User: The target is Staphylococcus transaldolase: MRLNVTAVYTIEQVKEITEAVTEGVPTYVSVFAGRIADTGVDPLPLMKEAVKVTHSKDGVKLLWASCRELFNVIQADEIGADIITCPADVVKKVNTNLGRDINELSVDTVKGFAKDIQSSGLSIL
The starting binder is a nanobody, numbered sequentially: DVQLQESGGGLVQAGGSLRLSCAASGSISGMLTIGWWRQAPGKEREFVARILLGFLIRLADSVKGRFTISIDSAENTLALQMNRLKPEDTAVYYCFASLTRAYWGQGTQVTVSS

Structure prediction before any mutation:
């Protein structure tokens, strides 16, 4: 039997769940990192501690949920999250933007601004 | 839903090699992560290797230098090449992928005899 404890937001919840789980029962603690970030709080320190806490007990793993941008996937991997999931809109960004040249993005952005100004008839200054 | 199907497990002598394969019903190149976990008898499922965003490879310390993970885009398969196998590599190996949720295969048995 495998447990998925979802909708976790606080390190205290992570600690309580980890303590309550019987050693040897496979458990994933799913923390809604992106929803924490939506409140203006940096989730990264909490997520780092959550990895440490969950990994202190055999069979308990950390899932990073609710990514808001593609870079959150990189962050989750770097801190040692066991599983990473993203909403459908973030997944679409993978197909569109992964590996794009930053210089190409810069040029495209400037071209887009110039085009918008021309089509609107407005001056930025 | 993504369906994952492992193959290539079996019995092998210590020091030998095996190649595991995982076929997916969806495009492997579109996954956030795809990789391998394993579970030995009486132990918890443990991380073996994964490919993040199609290019960032991470291997567990216990298998670095012996195992290689790769994607075959033309066949839409994930592979795990396992060399210099040890009895402690004996386990059921699970293919896994993540996207909007996690997906797991049914597992394939690898047995390494001494």
């Amino acid at each position: 039997m495998r447990l998925n404890v979802t909708a976790v937001y606080t390190i205290e919840q992570v600690k309580e769940i980890t303590e309550a789980v019987t050693e040897g029962v496979p458990t994933y603690v799913s923390v809604f990192a992106g929803r924490i970030a939506d409140t203006g709080v940096d989730p990264l320190p909490l997520m780092k501690e959550a990895v440490k806490v969950t990994h202190s007990k055999d069979g308990v793993k950390l899932l990073w949920a609710s990514c808001r941008e593609l870079f959150n996937v990189i962050q989750a991997d770097e801190i040692g999250a066991d599983i990473i999931t993203c909403p459908a809109d973030v997944v679409k960004k993978v197909n569109t933007n992964l590996g794009r040249d930053i210089n190409e993005l810069s040029v495209d952005t400037v071209k887009g601004f110039a085009k918008d100004i021309q089509s609107s008839g407005l001056s930025i200054l | 839903d993504v369906q994952l199907q492992e193959s290539g497990g079996g019995l092998v002598q210590a020091g030998g090699s095996l190649r595991l394969s995982c076929a997916a019903s969806g495009s492997i190149s579109g996954m956030l992560t795809i990789g391998w976990w394993r579970q030995a008898p009486g132990k918890e499922r443990e991380f073996v290797a994964r490919i993040l965003l199609g290019f960032l490879i991470r291997l567990a310390d216990s298998v670095k230098g012996r195992f290689t993970i790769s994607i075959d885009s033309a066949e839409n398969t994930l592979a795990l090449q396992m060399n210099r196998l040890k009895p402690e590599d004996t386990a059921v190996y699970y293919c896994f992928a993540s996207l909007t949720r996690a997906y797991w295969g049914q597992g394939t048995q690898v047995t390494v005899s001494s």

Reply: All structures and binding outcomes discussed here come from computation rather than measurement.

User: The starting binder is our reference. Its T33, in CDR1, grazes target I84, and its T100, in CDR3, rests against target A88. How would T to I at position 33 with T to F at position 100 change the interaction?

Reply: It is predicted to weaken it greatly, leaving no reliable pose. Phenylalanine may be too bulky beside A88, but either substitution could be responsible.

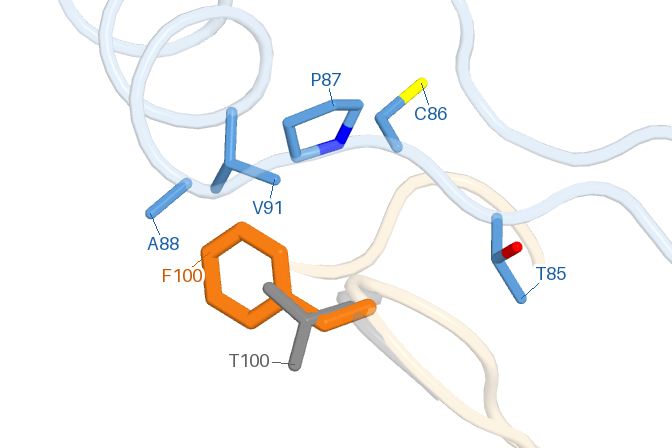
T to F at position 100, overlaid on the reference pose near A88, with the old side chain gray, the new one orange and target residues blue. Only one of the repeated predictions is pictured each time, with dashes for its possible hydrogen bonds; the description keeps to bonds found in a majority of the models.

User: Binder S98, in CDR3, hydrogen-bonds to the backbone of target I84. Explain briefly how S to Y at position 98, with T to S at position 100 beside target A88, changes binding.

Reply: It severely erodes predicted binding, and no convincing complex forms. Tyrosine probably cannot fit where serine reaches the backbone, though the methyl group lost at 100 may also matter.

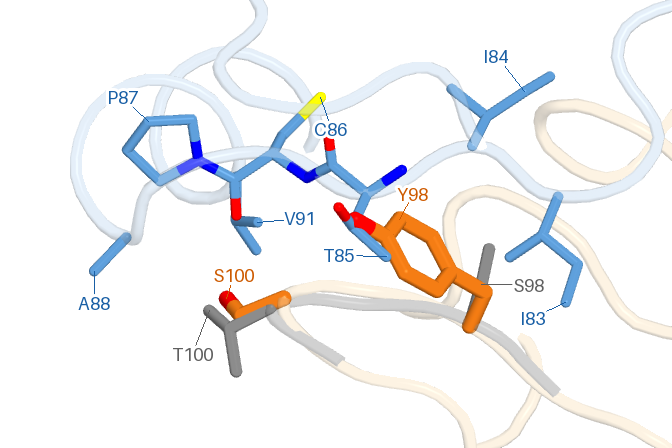
S to Y at position 98 and T to S at position 100, overlaid on the reference pose along target I83 to A88.

User: Binder L99, in CDR3, pairs backbone to backbone with target C86 and touches V91. True or false: L to W at position 99, with T to Q at position 100 next to target A88, changes binding very little.

Reply: False; predicted binding deteriorates sharply, with no dependable pose. Both side chains grow, which could pry this loop off the target.

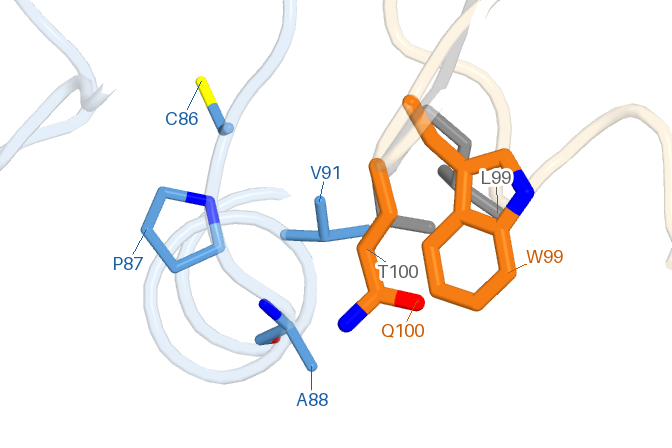
L to W at position 99 and T to Q at position 100, with target C86, P87, A88 and V91.

User: Binder R58, in CDR2, forms a salt bridge with target D77. What does R to Y at position 58, with T to S at position 100 by target A88, do to the strength of the complex?

Reply: It weakens the modelled complex greatly, and the pose becomes uncertain. Tyrosine cannot replace arginine's positive charge, a plausible cause, although the two substitutions are not separated.

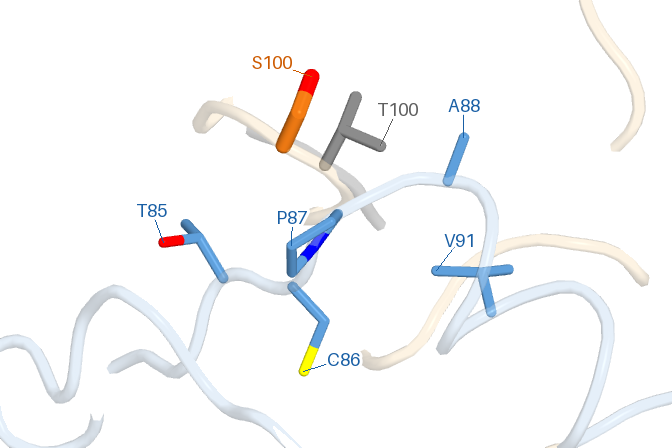
T to S at position 100, with target T85 to A88 and V91.

User: Binder R101, in CDR3, only brushes target T85. Estimate whether R to G at position 101 improves, impairs or maintains binding.

Reply: It likely maintains predicted binding. Glycine still brushes T85, while binder L52 loses contact with target I74. The arginine side chain seems to contribute little. The reference stays.

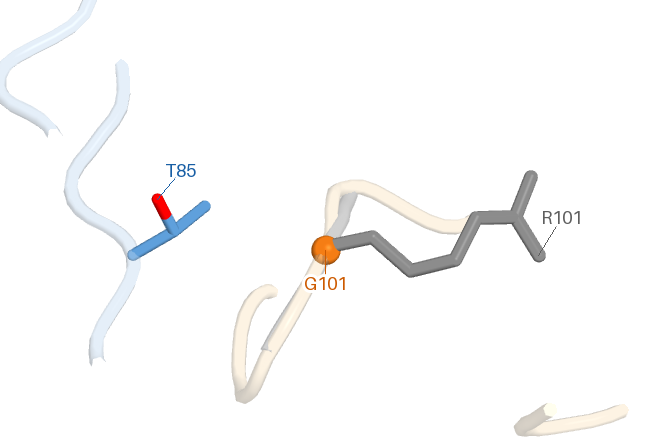
R to G at position 101, beside target T85.

User: Back to binder S98 and its hydrogen bond to target I84. What's the effect of S to P at position 98?

Reply: Negative, and strongly so in the prediction, which finds no credible pose. Proline has neither a hydroxyl nor a backbone NH and restricts the chain, so it probably disrupts the fit against the target's strand.

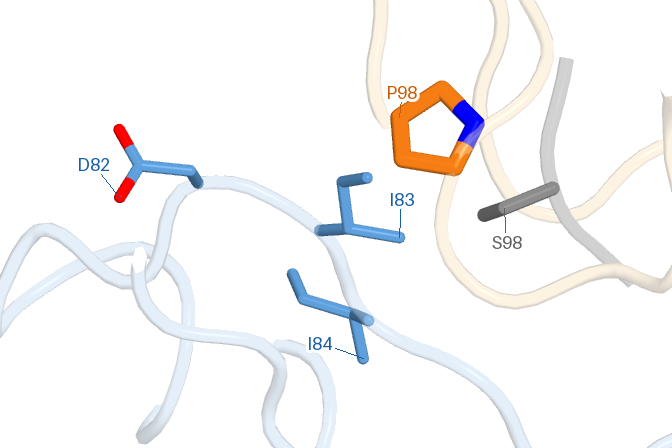
S to P at position 98, overlaid on the reference pose near target D82, I83 and I84.

User: Binder L32, in CDR1, lies against target T85 and C86. How would L to I at position 32, with S to I at position 98, the partner of target I84, change the interaction?

Reply: It is expected to weaken it. I32 now touches target V73, and I98 meets target I83 without the hydrogen bond to I84. In the framework, binder W37 loses target D82, and binder E44 loses target D58 and G59. Losing serine's bond may shift the whole binder.

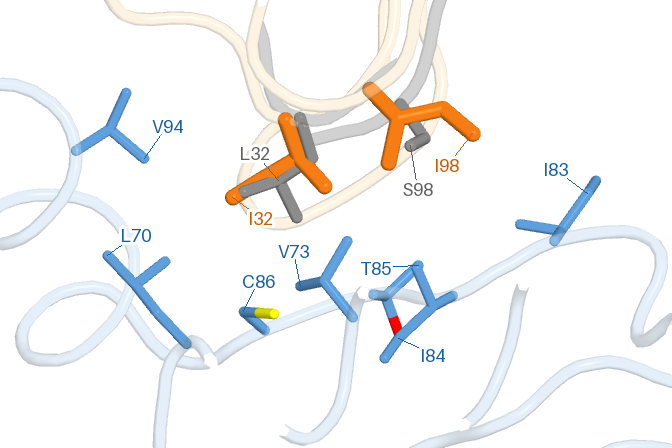
L to I at position 32 and S to I at position 98, with target V73 and I83 to C86.

User: Binder T33 makes only glancing contact with target I84. Explain briefly how T to P at position 33 changes binding.

Reply: It badly erodes predicted binding, leaving no trustworthy pose. So faint a contact hardly explains that; proline may instead distort the backbone beside binder L32.

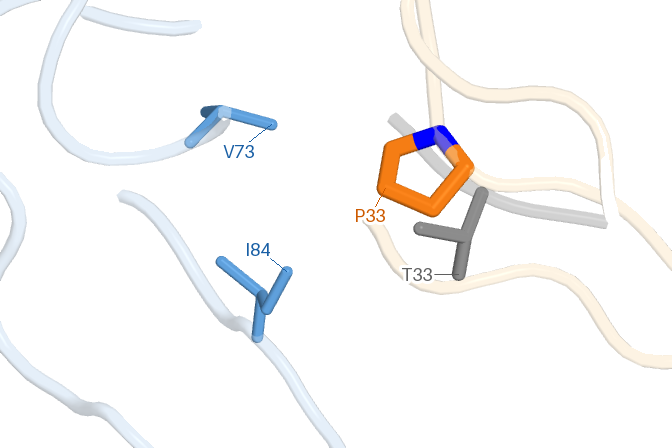
T to P at position 33, with target V73 and I84.

User: Binder R50 and R58, both in CDR2, form salt bridges with target D77. True or false: compared with the reference, R to L at position 50 with R to Y at position 58 changes binding very little.

Reply: False; computed binding deteriorates drastically, with no settled pose. The aspartate loses its positive partners, which suggests that charge pairing matters here, without showing which arginine matters more.

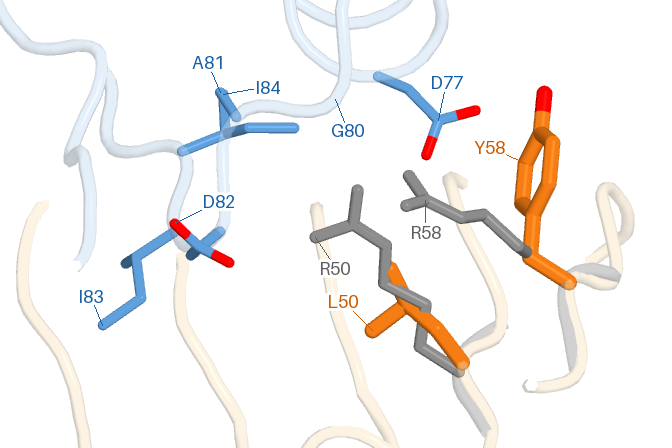
R to L at position 50 and R to Y at position 58, overlaid on the reference pose near target D77 and G80 to I84.

User: Binder R58 pairs with target D77, and binder L99 with target C86 and V91. What does R to E at position 58 with L to Y at position 99 do to the complex?

Reply: It weakens it greatly in the prediction, and no reliable pose emerges. Glutamate should repel D77, and tyrosine may crowd the space near V91. Either could suffice.

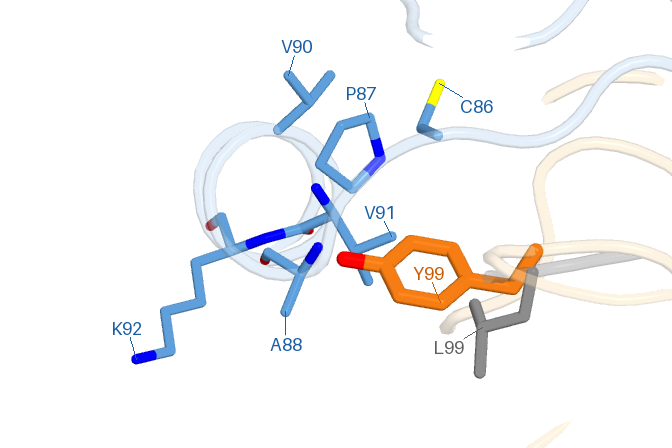
L to Y at position 99, overlaid on the reference pose near target C86, A88 and V91.

User: Binder L53, in CDR2, nestles among target L70, V73, I74 and L98. Estimate whether L to N at position 53 improves, impairs or maintains binding.

Reply: It likely impairs it severely, as the prediction gives no convincing complex. Those target side chains form a hydrophobic patch, where a polar amide would probably shed water without finding hydrogen-bond partners.

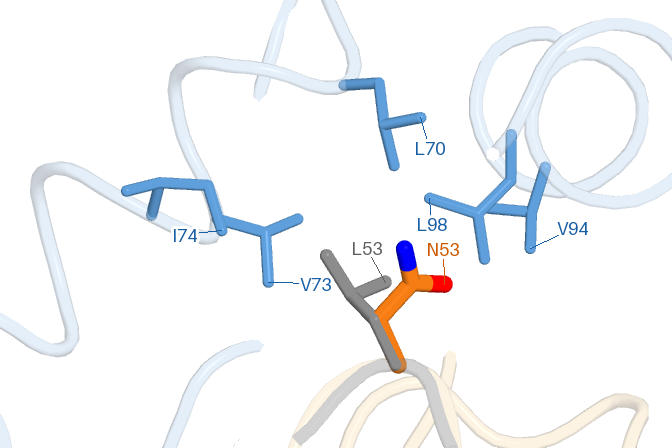
L to N at position 53, overlaid on the reference pose among target L70, V73, I74, V94 and L98.

User: Binder L32 touches target T85 and C86. What's the effect of L to I at position 32 alone?

Reply: Positive, by a large predicted margin. I32 keeps C86 and trades T85 for target V73 and V91, although binder E44 loses target D58 and binder L52 loses target I74. Closer packing against the hydrophobic valines may explain the gain. This also points to isoleucine at 98 as the liability in the earlier pairing. This design becomes the reference.

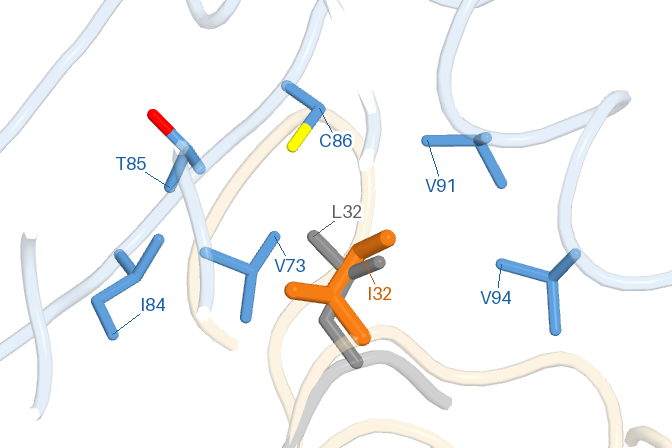
L to I at position 32, with target V73, T85, C86 and V91.

User: Binder I32 now sits against target V73, C86 and V91. How would I to K at position 32 change the interaction?

Reply: It is predicted to weaken it drastically, leaving no dependable pose. Burying a charge among these nonpolar side chains is probably too costly.

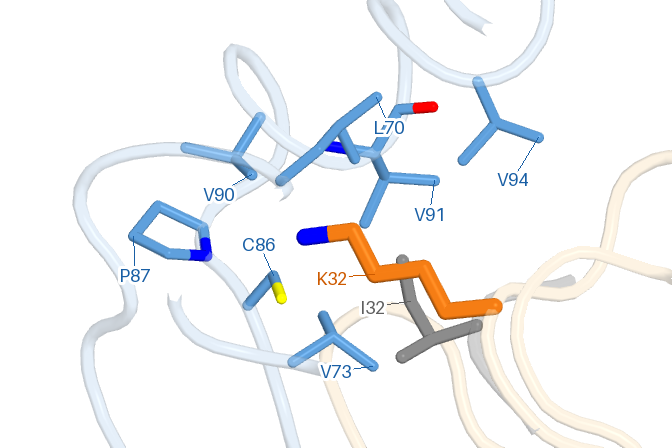
I to K at position 32, overlaid on the reference pose near target V73, C86 and V91.

User: Binder I57, in CDR2, has no lasting target contact. Explain briefly how I to T at position 57, with I to L at position 32 in that same nonpolar site, changes binding.

Reply: It leaves predicted binding about as is. T57 makes no steady contact either, and L32 touches target V73, T85, C86 and V91. Leucine can therefore reach the valines in this design, so filling the site may matter more than which isomer fills it. The contacts don't explain why it behaves differently from the starting leucine. The reference keeps I32 and I57.

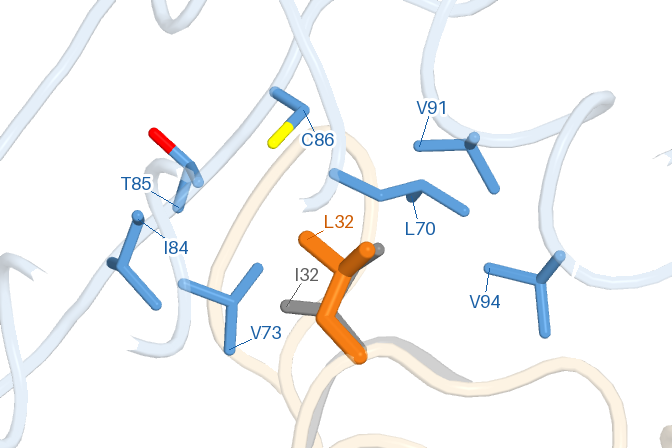
I to L at position 32, with target V73, T85, C86 and V91.

User: Binder M31, in CDR1, skims target V94, and binder L53 contacts target V73, I74 and L98. True or false: M to W at position 31 with L to V at position 53 changes binding very little.

Reply: False; predicted binding deteriorates. W31 still only skims V94, while V53 keeps V73 and L98 but loses I74. New contacts from binder I32 to target I84 and binder F55 to target L98 do not compensate. Valine may be too short for the patch, though tryptophan could share the blame.

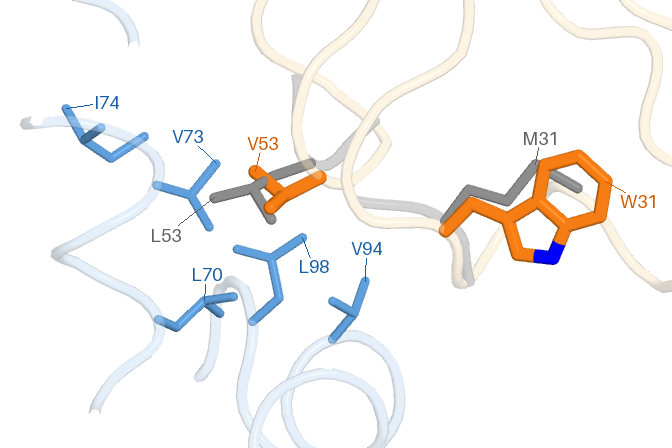
M to W at position 31 and L to V at position 53, with target V73, I74, V94 and L98.

User: In the reference, binder T33 has no steady target contact, and L53 covers target V73, I74 and L98. What does T to S at position 33 with L to F at position 53 do to the complex?

Reply: Nothing notable to its predicted strength. S33 stays off the target, while F53 keeps leucine's contacts and adds target L70 and V94. The patch seems to accept a larger hydrophobic group, but this pairing brings no clear gain, so the reference stands.

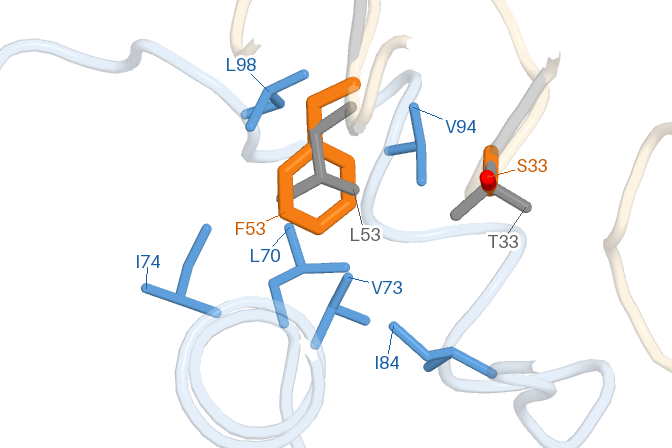
T to S at position 33 and L to F at position 53, with target L70, V73, I74, I84, V94 and L98.

User: Binder A102, in CDR3, leans on target I83. Estimate whether A to P at position 102 improves, impairs or maintains binding.

Reply: It likely maintains computed binding. Proline still meets I83, presumably because it too is compact and nonpolar. Binder I32 gains target I84, while binder R50 loses hydrogen bonds to the backbone of target A81 and D82. The reference keeps alanine.

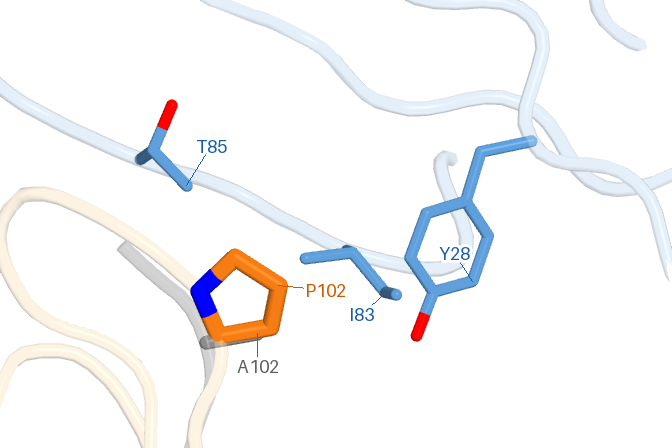
A to P at position 102, with target Y28, I83 and T85.

User: Binder S29, in CDR1, grazes target V94, and binder L99 bonds to target C86 and touches V91. What's the effect of S to L at position 29 with L to N at position 99?

Reply: Neutral, as predicted. L29 only grazes V94, N99 keeps both the backbone bond and the V91 contact, and binder E44 regains target D58. Position 99 seems to work largely through its backbone, so a similarly sized polar residue can serve. Neither substitution is kept.

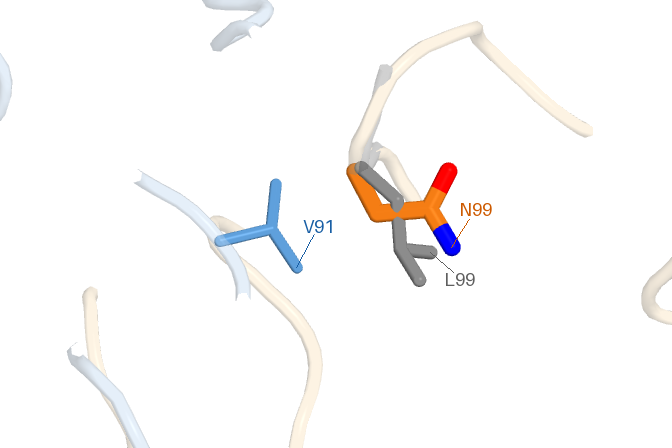
L to N at position 99, beside target V91.

User: In CDR2, binder L52 lies against target V73 and D77, and binder F55 lightly touches target L98. How would L to I at position 52 with F to R at position 55 change the interaction?

Reply: It is predicted to strengthen it. I52 keeps D77 but loses V73, and R55 only brushes L98, so the contacts don't explain the gain. Arginine may suit a marginal position better than phenylalanine, but neither substitution is tested alone. This design becomes the reference.

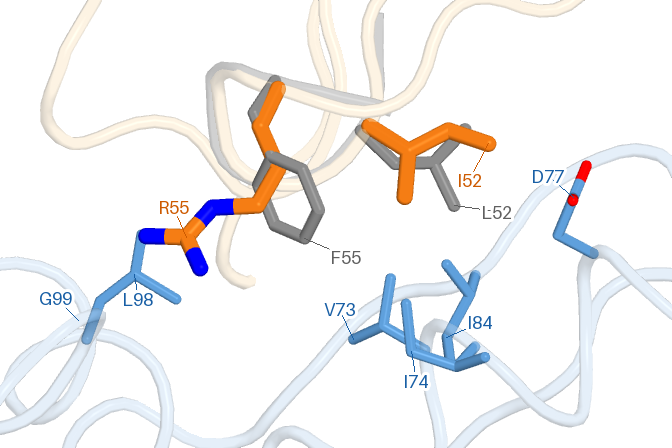
L to I at position 52 and F to R at position 55, with target V73, I74, D77 and L98.

User: Which design is best overall, and what does this target want from a binder?

Reply: The best is this last design, carrying I32, I52 and R55, with a confidently modelled interface and far better predicted binding than the start: DVQLQESGGGLVQAGGSLRLSCAASGSISGMITIGWWRQAPGKEREFVARIILGRLIRLADSVKGRFTISIDSAENTLALQMNRLKPEDTAVYYCFASLTRAYWGQGTQVTVSS

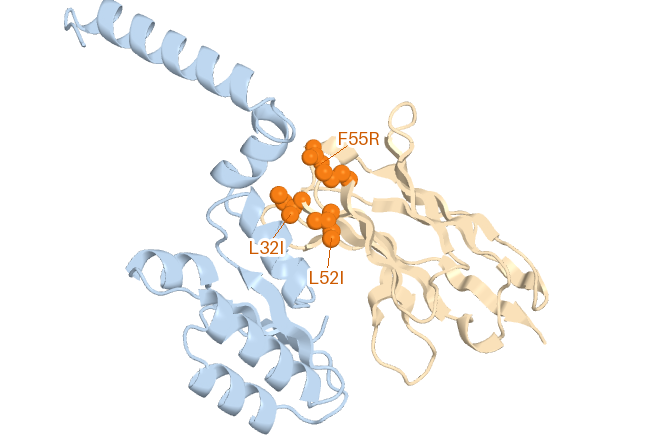
The whole final complex, with the target pale blue, the binder pale orange and side chains that differ from the start as orange spheres.

The predictions favor hydrophobic side chains at two binder positions. Position 32 suits isoleucine, or in one design leucine, against target V73, C86 and V91. Position 53 suits leucine or phenylalanine against target V73, I74 and L98. They also favor keeping binder R50 and R58 paired with target D77, with I52 packed alongside.

In CDR3, they favor a small hydrogen-bonding serine at 98 for the backbone of target I84, a medium-sized residue at 99 whose backbone pairs with target C86, and a compact one at 102 against target I83. Binder T100, on target A88, is safest retained, though it is never changed alone. Binder positions 29, 57 and 101 appear more forgiving.

The predictions argue against lysine at binder position 32, asparagine at 53 and proline at 33 or 98. With less certainty, since these come in pairs of substitutions, they also disfavor shortening 53, adding bulk at 98 to 100, and removing the positive charges that face target D77.